# Side-chain changes in a minibinder against a DUF1540 domain-containing protein

The target is a bacterial DUF1540 domain-containing protein.

Target sequence: MTLLDCAVTGCAYNEDRCCCKGNIKVEGSEAVHQNETCCGSFVERGEKSCGCNVKEHESKKIAVACEACNCTFNENKKCSANHIGIAGGNACSCGETECASFCCK

Starting minibinder sequence: SLYLLRRIEAASAAGDFEKFTIDQLKAANTYLWQQLRDATGAEAERIREQIQRVAEVIRRKREEQRQQQQNQ

Backbone model:
């Protein structure tokens, strides 16, 4: 479980910089730079409401699956960092997001 | 604890996290993300650089642990 600060206010799951989905998948299996990663769980706000409930945002810790195997924090396709950030405040698509904590091995 | 927080603040100012254990570096990582929330401009950029420095120290310390285990 990992603390998350998410700047992607255009994501349907973003509530006060937290992710109310409770889990994310960071993509970028061949990434060697931050901008080659993305949040694969991104859903543009307004396409489909996930039914996010204010009660479910009580935990800031979420499960982070990660395909960016070149990241130092990737352990068995899971994030081992205690706190990460997702960037892309004006993102309209997954590709405009990125993991701001990516650190290449 | 106030002692750990003061040590993190001093290490952030000096740019020297090498004396920290991995657990202390994790605490420093969270501290820096909390500071970044309210930071703008050059201060935010400095904090992002310190977050990356902490990540690099963690990477190196984990590699050192792996090498020690393999050499036994």
């Amino acid at each position: 479980m990992t603390l998350l600060d998410c700047a992607v206010t255009g994501c349907a799951y973003n509530e006060d910089r937290c992710c109310c989905k409770g889990n994310i998948k960071v993509e970028g299996s061949e990434a060697v730079h931050q901008n080659e990663t993305c949040c694969g769980s991104f859903v543009e706000r307004g396409e489909k409401s996930c039914g996010c409930n204010v009660k479910e945002h009580e935990s800031k810790k979420i499960a982070v699956a990660c395909e960016a195997c070149n990241c130092t924090f990737n352990e068995n396709k899971k994030c081992s960092a205690n706190h990460i950030g997702i960037a892309g405040g004006n993102a309209c698509s997954c590709g405009e997001t990125e993991c701001a904590s990516f650190c290449c091995k | 604890s106030l002692y750990l927080l003061r040590r993190i603040e001093a290490a952030s100012a000096a740019g020297d996290f090498e004396k920290f254990t991995i657990d202390q570096l994790k605490a420093a990582n969270t501290y820096l993300w909390q500071q970044l929330r309210d930071a703008t401009g050059a201060e935010a950029e400095r904090i992002r650089e310190q977050i990356q420095r902490v990540a690099e120290v963690i990477r190196r310390k984990r590699e050192e642990q792996r090498q020690q285990q393999q050499n036994q």

All structures described here, and all gains or losses in binding, are computational estimates rather than measurements.

## Trial 1: T30I

The starting design serves as the parent sequence. T30I replaces a threonine on binder helix 2 that hydrogen-bonds to target N82. The change is predicted to impair binding severely, and the variant cannot be placed reliably on the target. Isoleucine keeps the branched shape of threonine but is larger and lacks its hydroxyl, which suggests that this site needs a small polar partner.

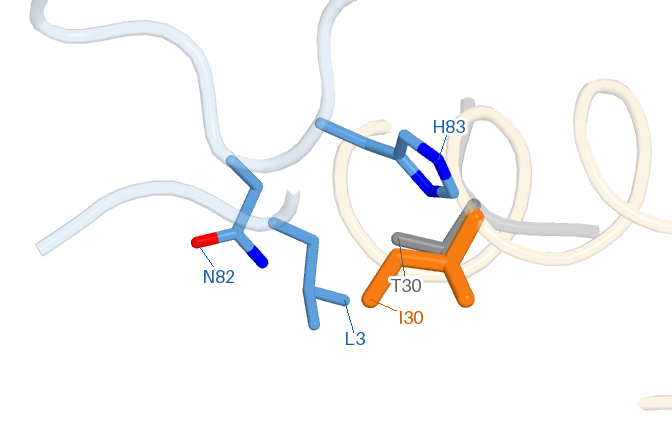
Binder change T30I beside target L3, N82 and H83, with the old side chain in gray, the new one in orange and the target residues in blue. Only one of the repeated predictions is pictured each time, with dashes for its possible hydrogen bonds; the text counts only contacts that most of the models share.

## Trial 2: K26S/Q52N

Binder K26, on helix 2, rests against target N82 and hydrogen-bonds to it through its own backbone. Binder Q52, on helix 3, only grazes target Q34, A100, S101 and F102. With both shortened, the variant greatly underperforms the parent sequence in silico and has no dependable binding mode. Serine may offer N82 too little surface, although the two changes cannot be judged separately.

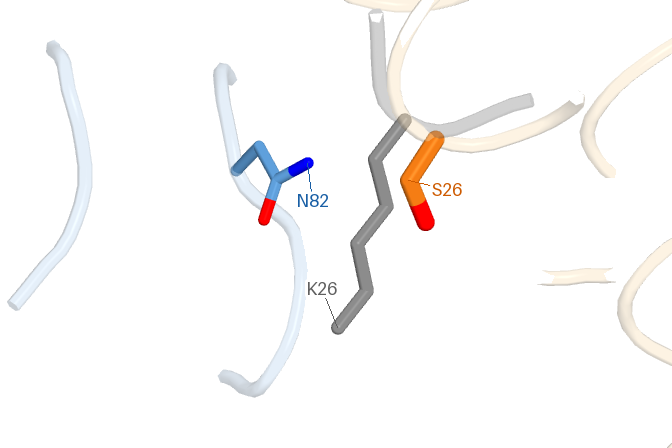
Binder change K26S beside target N82.

## Trial 3: I58N/R59T

These changes alter neighbors on binder helix 3, where I58 lies against target F73 and R59 against target T72 and K105. A large impairment of binding is predicted, and the arrangement of the complex becomes uncertain. Polar asparagine is probably a poor partner for an aromatic ring, and threonine lacks the reach of arginine. Either or both could be responsible.

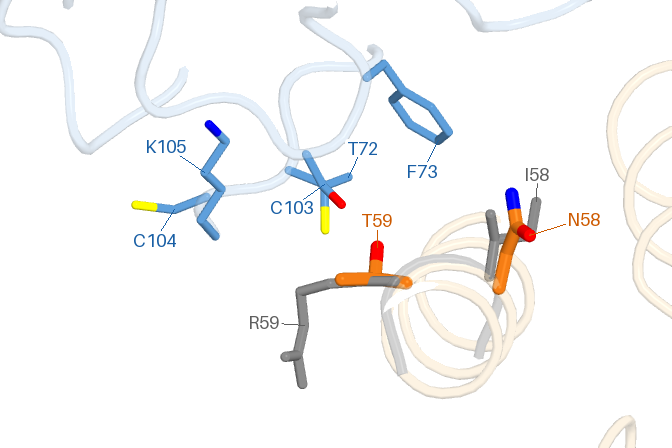
Binder changes I58N/R59T, superimposed on the parent pose, with target T72, F73, C103, C104 and K105.

## Trial 4: R37K

R37K keeps the positive charge of a binder residue on helix 2 that forms a salt bridge with target D5. In silico, the variant underperforms by a wide margin, and no trustworthy complex emerges. Charge alone appears insufficient: the flat guanidinium group of arginine reaches farther than the amine of lysine and can engage both oxygens of a carboxylate.

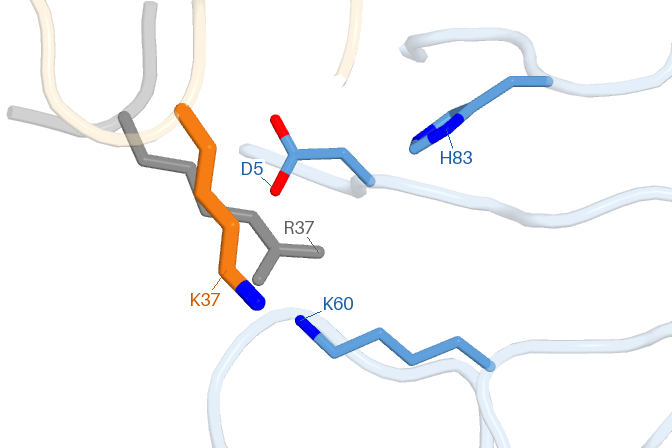
Binder change R37K with target D5, K60 and H83.

## Trial 5: N29Q

Binder N29, on helix 2, hydrogen-bonds to target N82 and to the backbone of target H83. N29Q moves its amide outward by one methylene group. This is predicted to impair binding greatly, leaving the binder without a well-defined position. A backbone partner has little freedom to adjust, so these bonds probably depend on the length of asparagine.

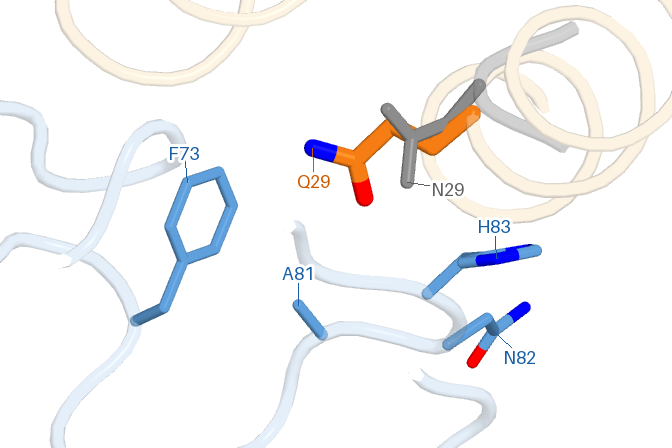
Binder change N29Q with target F73, A81, N82 and H83.

## Trial 6: R37A

R37A reduces the binder arginine that pairs with target D5 to a methyl side chain. The variant strongly underperforms the parent sequence in silico, and its placement is unresolved. Alanine has neither the charge nor the length for a salt bridge, whose loss is the likeliest cause.

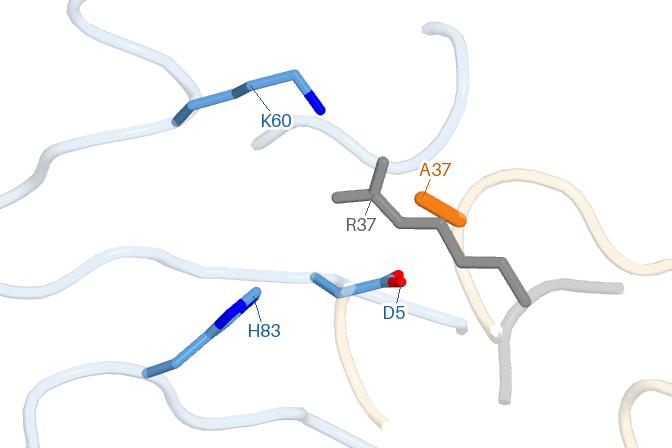
Binder change R37A with target D5, K60 and H83.

## Trial 7: K26R

K26R puts a larger positive group in place of the binder lysine that lies against target N82. Predicted binding is severely impaired, with no reliable geometry to inspect. The hydrogen bond here comes from the binder backbone and is in principle still available, so the difficulty may lie in fitting the guanidinium group beside N82.

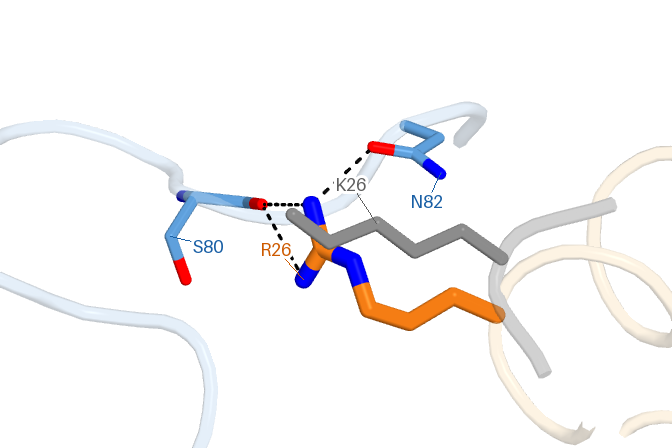
Binder change K26R with target S80 and N82.

## Trial 8: N29D/Q52R

N29D turns the binder amide that bonds to target N82 and H83 into a carboxylate, while Q52R adds a positive charge where the binder lightly brushes the target around A100. Together they are predicted to impair binding heavily, and the interface cannot be modelled with confidence. The charged aspartate side chain cannot donate a hydrogen bond, which makes it a plausible cause, but this trial does not separate it from Q52R.

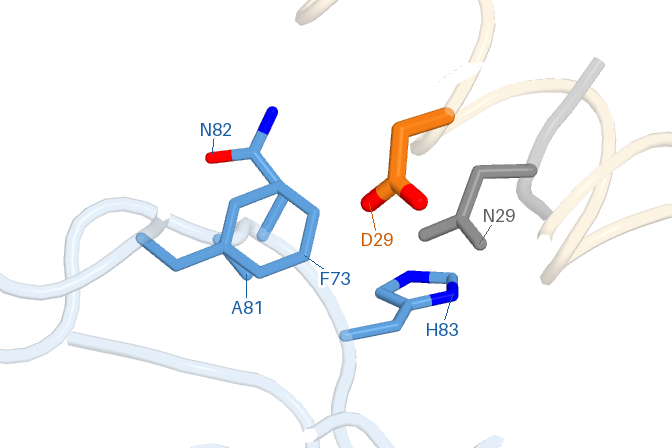
Binder change N29D with target F73, A81, N82 and H83.

## Trial 9: K26I/Q52S

Binder K26, in contact with target N82, becomes a branched hydrophobic residue, and the peripheral binder Q52 becomes serine. The pair underperforms badly in silico and yields no settled pose. Isoleucine may be ill suited to the polar amide of N82, though a contribution from Q52S cannot be excluded.

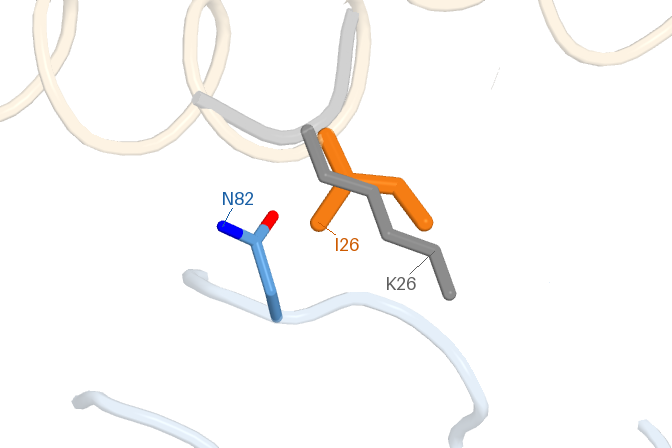
Binder change K26I, superimposed on the parent pose, beside target N82.

## Trial 10: W33H/R59L

Binder W33, on helix 2, covers the target strand residues D5, H83, I84 and G85 and the loop residue A100. Binder R59 lies along target T72 and K105. Replacing them with histidine and leucine is predicted to impair binding drastically, and no credible docking remains. Histidine probably covers less of the patch than the broad indole ring does, and leucine gives up length and charge. How much each matters is unknown.

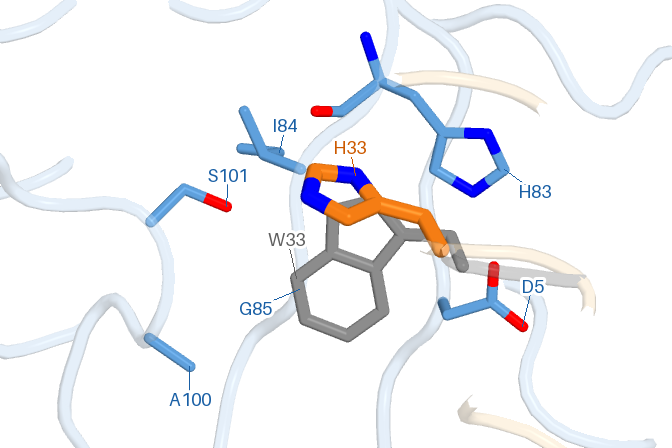
Binder change W33H, superimposed on the parent pose, with target D5, H83, I84, G85, A100 and S101.

## Trial 11: K26N/R59K

K26N places a short amide at the binder position beside target N82, and R59K substitutes lysine for the arginine against target T72 and K105. The variant outperforms the parent sequence in silico, and both changes are carried forward.

Binder N26 keeps the packing and the backbone hydrogen bond with target N82. Binder K59 retains the contacts of arginine and adds a hydrogen bond to the backbone of target C104, while binder T30 gains one to target H83. These added bonds plausibly account for the gain, but neither change can be credited alone.

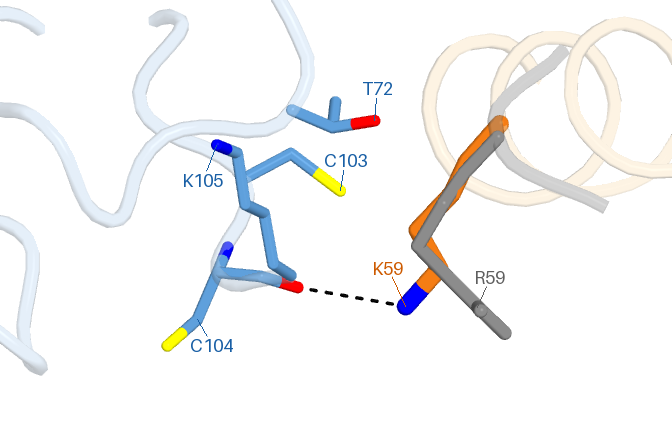
Binder change R59K with target T72, C103, C104 and K105.

## Trial 12: R37K/K59T

In the new parent sequence, R37 touches target D5 and forms a salt bridge with it, while K59 engages target T72, C104 and K105. R37K/K59T is predicted to impair binding sharply.

Binder K37 loses the salt bridge and sits near the like charge of target K60. Binder T59 contacts only target T72, to which it hydrogen-bonds. Binder W33 gains packing against target D5, but the bonds from binder T30 to target H83 and from binder Q52 to the target A100 backbone disappear. The lost salt bridge and possible repulsion fit the result for R37K alone, and the shorter reach at position 59 may add to the cost.

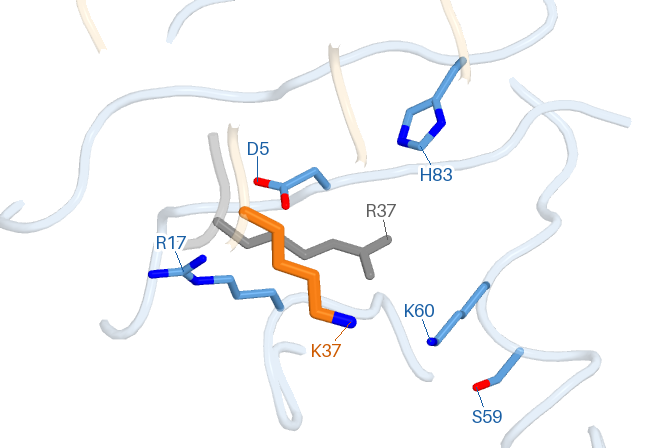
Binder change R37K with target D5, R17, S59, K60 and H83.

## Trial 13: A55V

A55V enlarges a binder alanine on helix 3 that nestles against target F73 and C103. The variant underperforms the parent sequence in silico. Valine touches the same residues, so the contacts alone do not explain the loss. The space may be too tight for it, and side chains branched at the β carbon are also less favorable in helices.

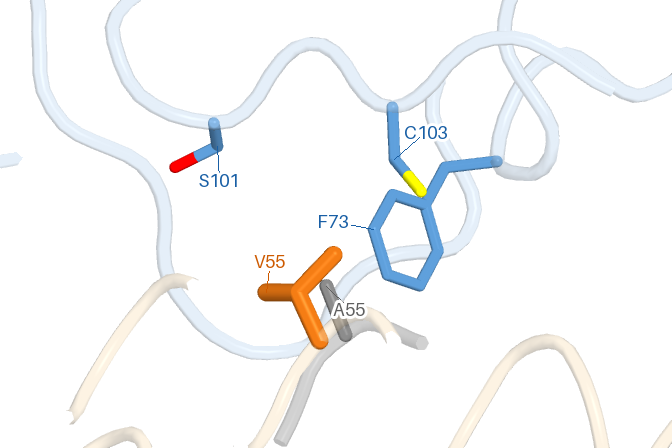
Binder change A55V with target F73, S101 and C103.

## Trial 14: R37M

R37M exchanges the binder's salt-bridge partner for target D5 for a long, uncharged side chain. The prediction is a severe impairment of binding, with the binder's position left in doubt. Methionine could supply some packing but cannot pair with a carboxylate, so length without the guanidinium group seems inadequate.

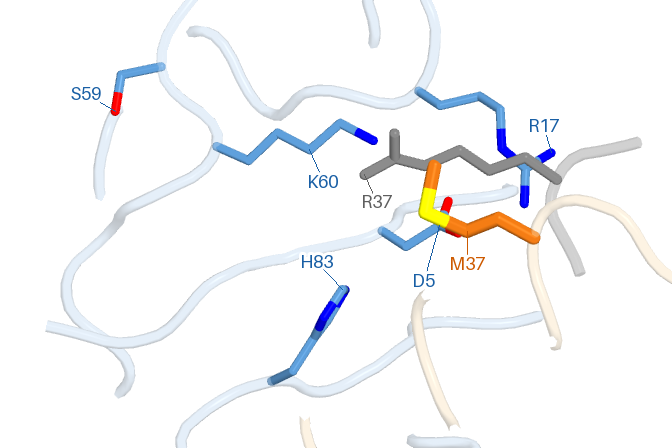
Binder change R37M with target D5, R17, S59, K60 and H83.

## Trial 15: A55P

A55P introduces proline where the binder meets target F73 and C103. This variant underperforms greatly in silico, and no convincing complex forms. Proline lacks the backbone amide hydrogen needed within a helix, so it probably distorts helix 3 and displaces the nearby interface residues.

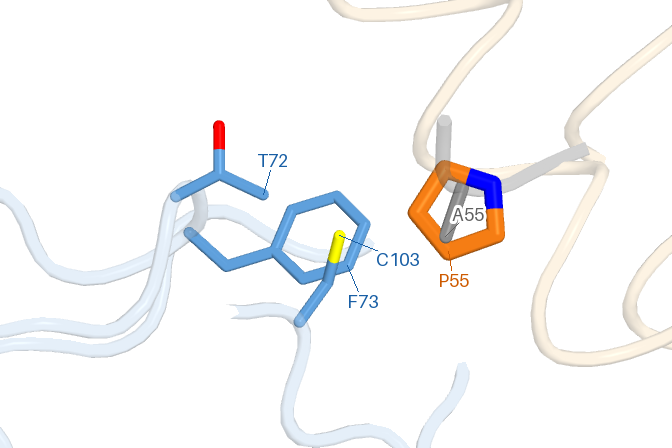
Binder change A55P with target T72, F73 and C103.

## Trial 16: Q50N

Q50N shortens a glutamine on binder helix 3 that has no persistent contact with the target. The change is predicted to improve binding and joins K26N/R59K in the parent sequence. Binder N50 likewise has no regular partner on the target, so the contacts leave this gain unexplained.

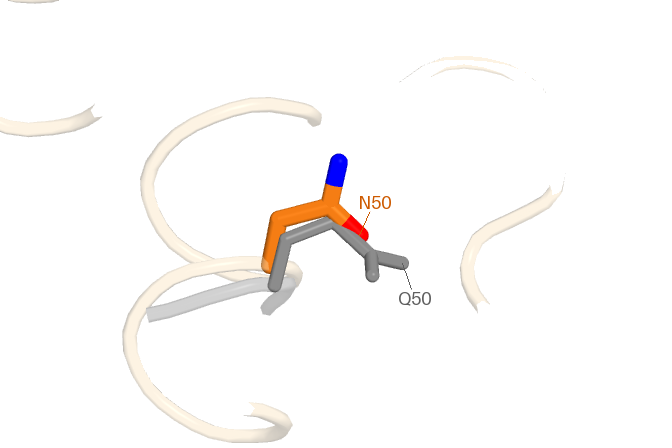
Binder change Q50N, with no target residue near enough to be drawn.

## Trial 17: N29D

N29D now appears alone, replacing the binder asparagine that bonds to target N82 and the target H83 backbone. In silico it underperforms the parent sequence by a large margin and cannot be docked reliably. The loss therefore does not require the accompanying Q52R of trial 8. Aspartate nearly matches asparagine in shape, which points to the missing hydrogen-bond donor or the added charge.

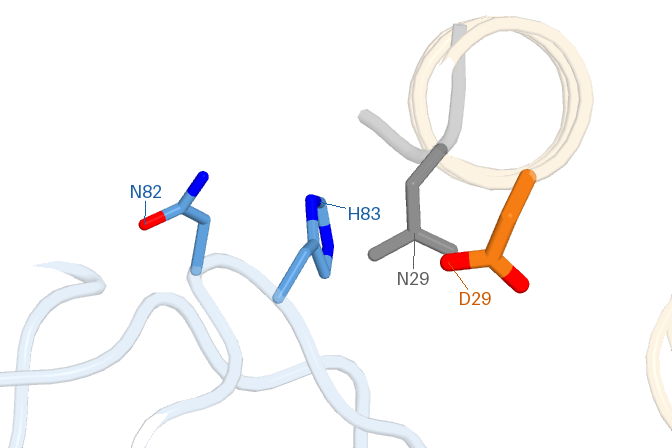
Binder change N29D with target N82 and H83.

## Trial 18: Q52K

In the parent sequence, Q52 hydrogen-bonds to the backbone of target A100. With lysine in its place, the variant outperforms that parent in silico, and Q52K is kept. Binder K52 gives up the bond and makes no lasting target contact. The bond thus appears dispensable, but the contacts do not show why lysine is preferred.

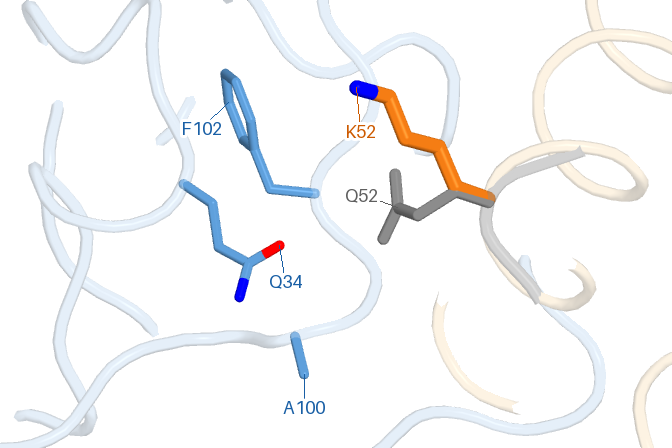
Binder change Q52K with target Q34, A100 and F102.

## The design with K26N/Q50N/Q52K/R59K

The best-ranked variant of the series carries K26N/Q50N/Q52K/R59K. It far outperforms the starting design in silico, and its interface is predicted with confidence.

Final sequence: SLYLLRRIEAASAAGDFEKFTIDQLNAANTYLWQQLRDATGAEAERIRENIKRVAEVIKRKREEQRQQQQNQ

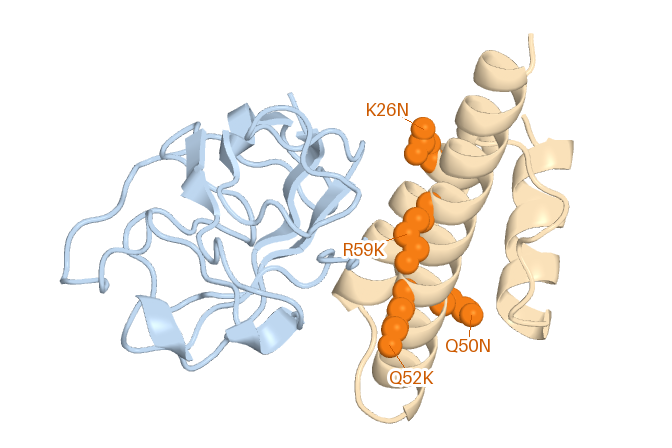
The whole final complex, with the target in pale blue, the binder in pale orange and the side chains that differ from the start as orange spheres.

## What the predictions favor against this target

On binder helix 2, the predictions favor compact polar side chains facing target N82 and H83. Asparagine is preferred at position 29 over both a longer amide and an acid, and threonine at 30 over isoleucine. Asparagine suits position 26, although it is tested only together with R59K. Arginine is disfavored there, as are the paired variants containing serine or isoleucine. A broad aromatic ring at 33 covers target H83, I84, G85 and A100, but the preference for tryptophan rests on a double change.

Binder position 37 calls for arginine, since lysine, alanine and methionine each greatly impair predicted binding. In the final model it forms the salt bridge with target D5 and hydrogen-bonds to target S59 and the target E58 backbone. It also lies against target H57 and, despite their like charges, target R17.

On binder helix 3, the predictions favor a small alanine at 55 against target F73 and C103, and a long, positive lysine at 59 that reaches the target C104 backbone. Binder R62, which is never varied, rests on target F73, forms a salt bridge with target E75 and hydrogen-bonds to target S80. Binder N50 and K52 are preferred without stable contacts to explain why. The predictions argue most clearly against disturbing the hydrogen-bonding groups at binder positions 29 and 30, replacing the arginine at 37, and putting proline or, less severely, valine at 55.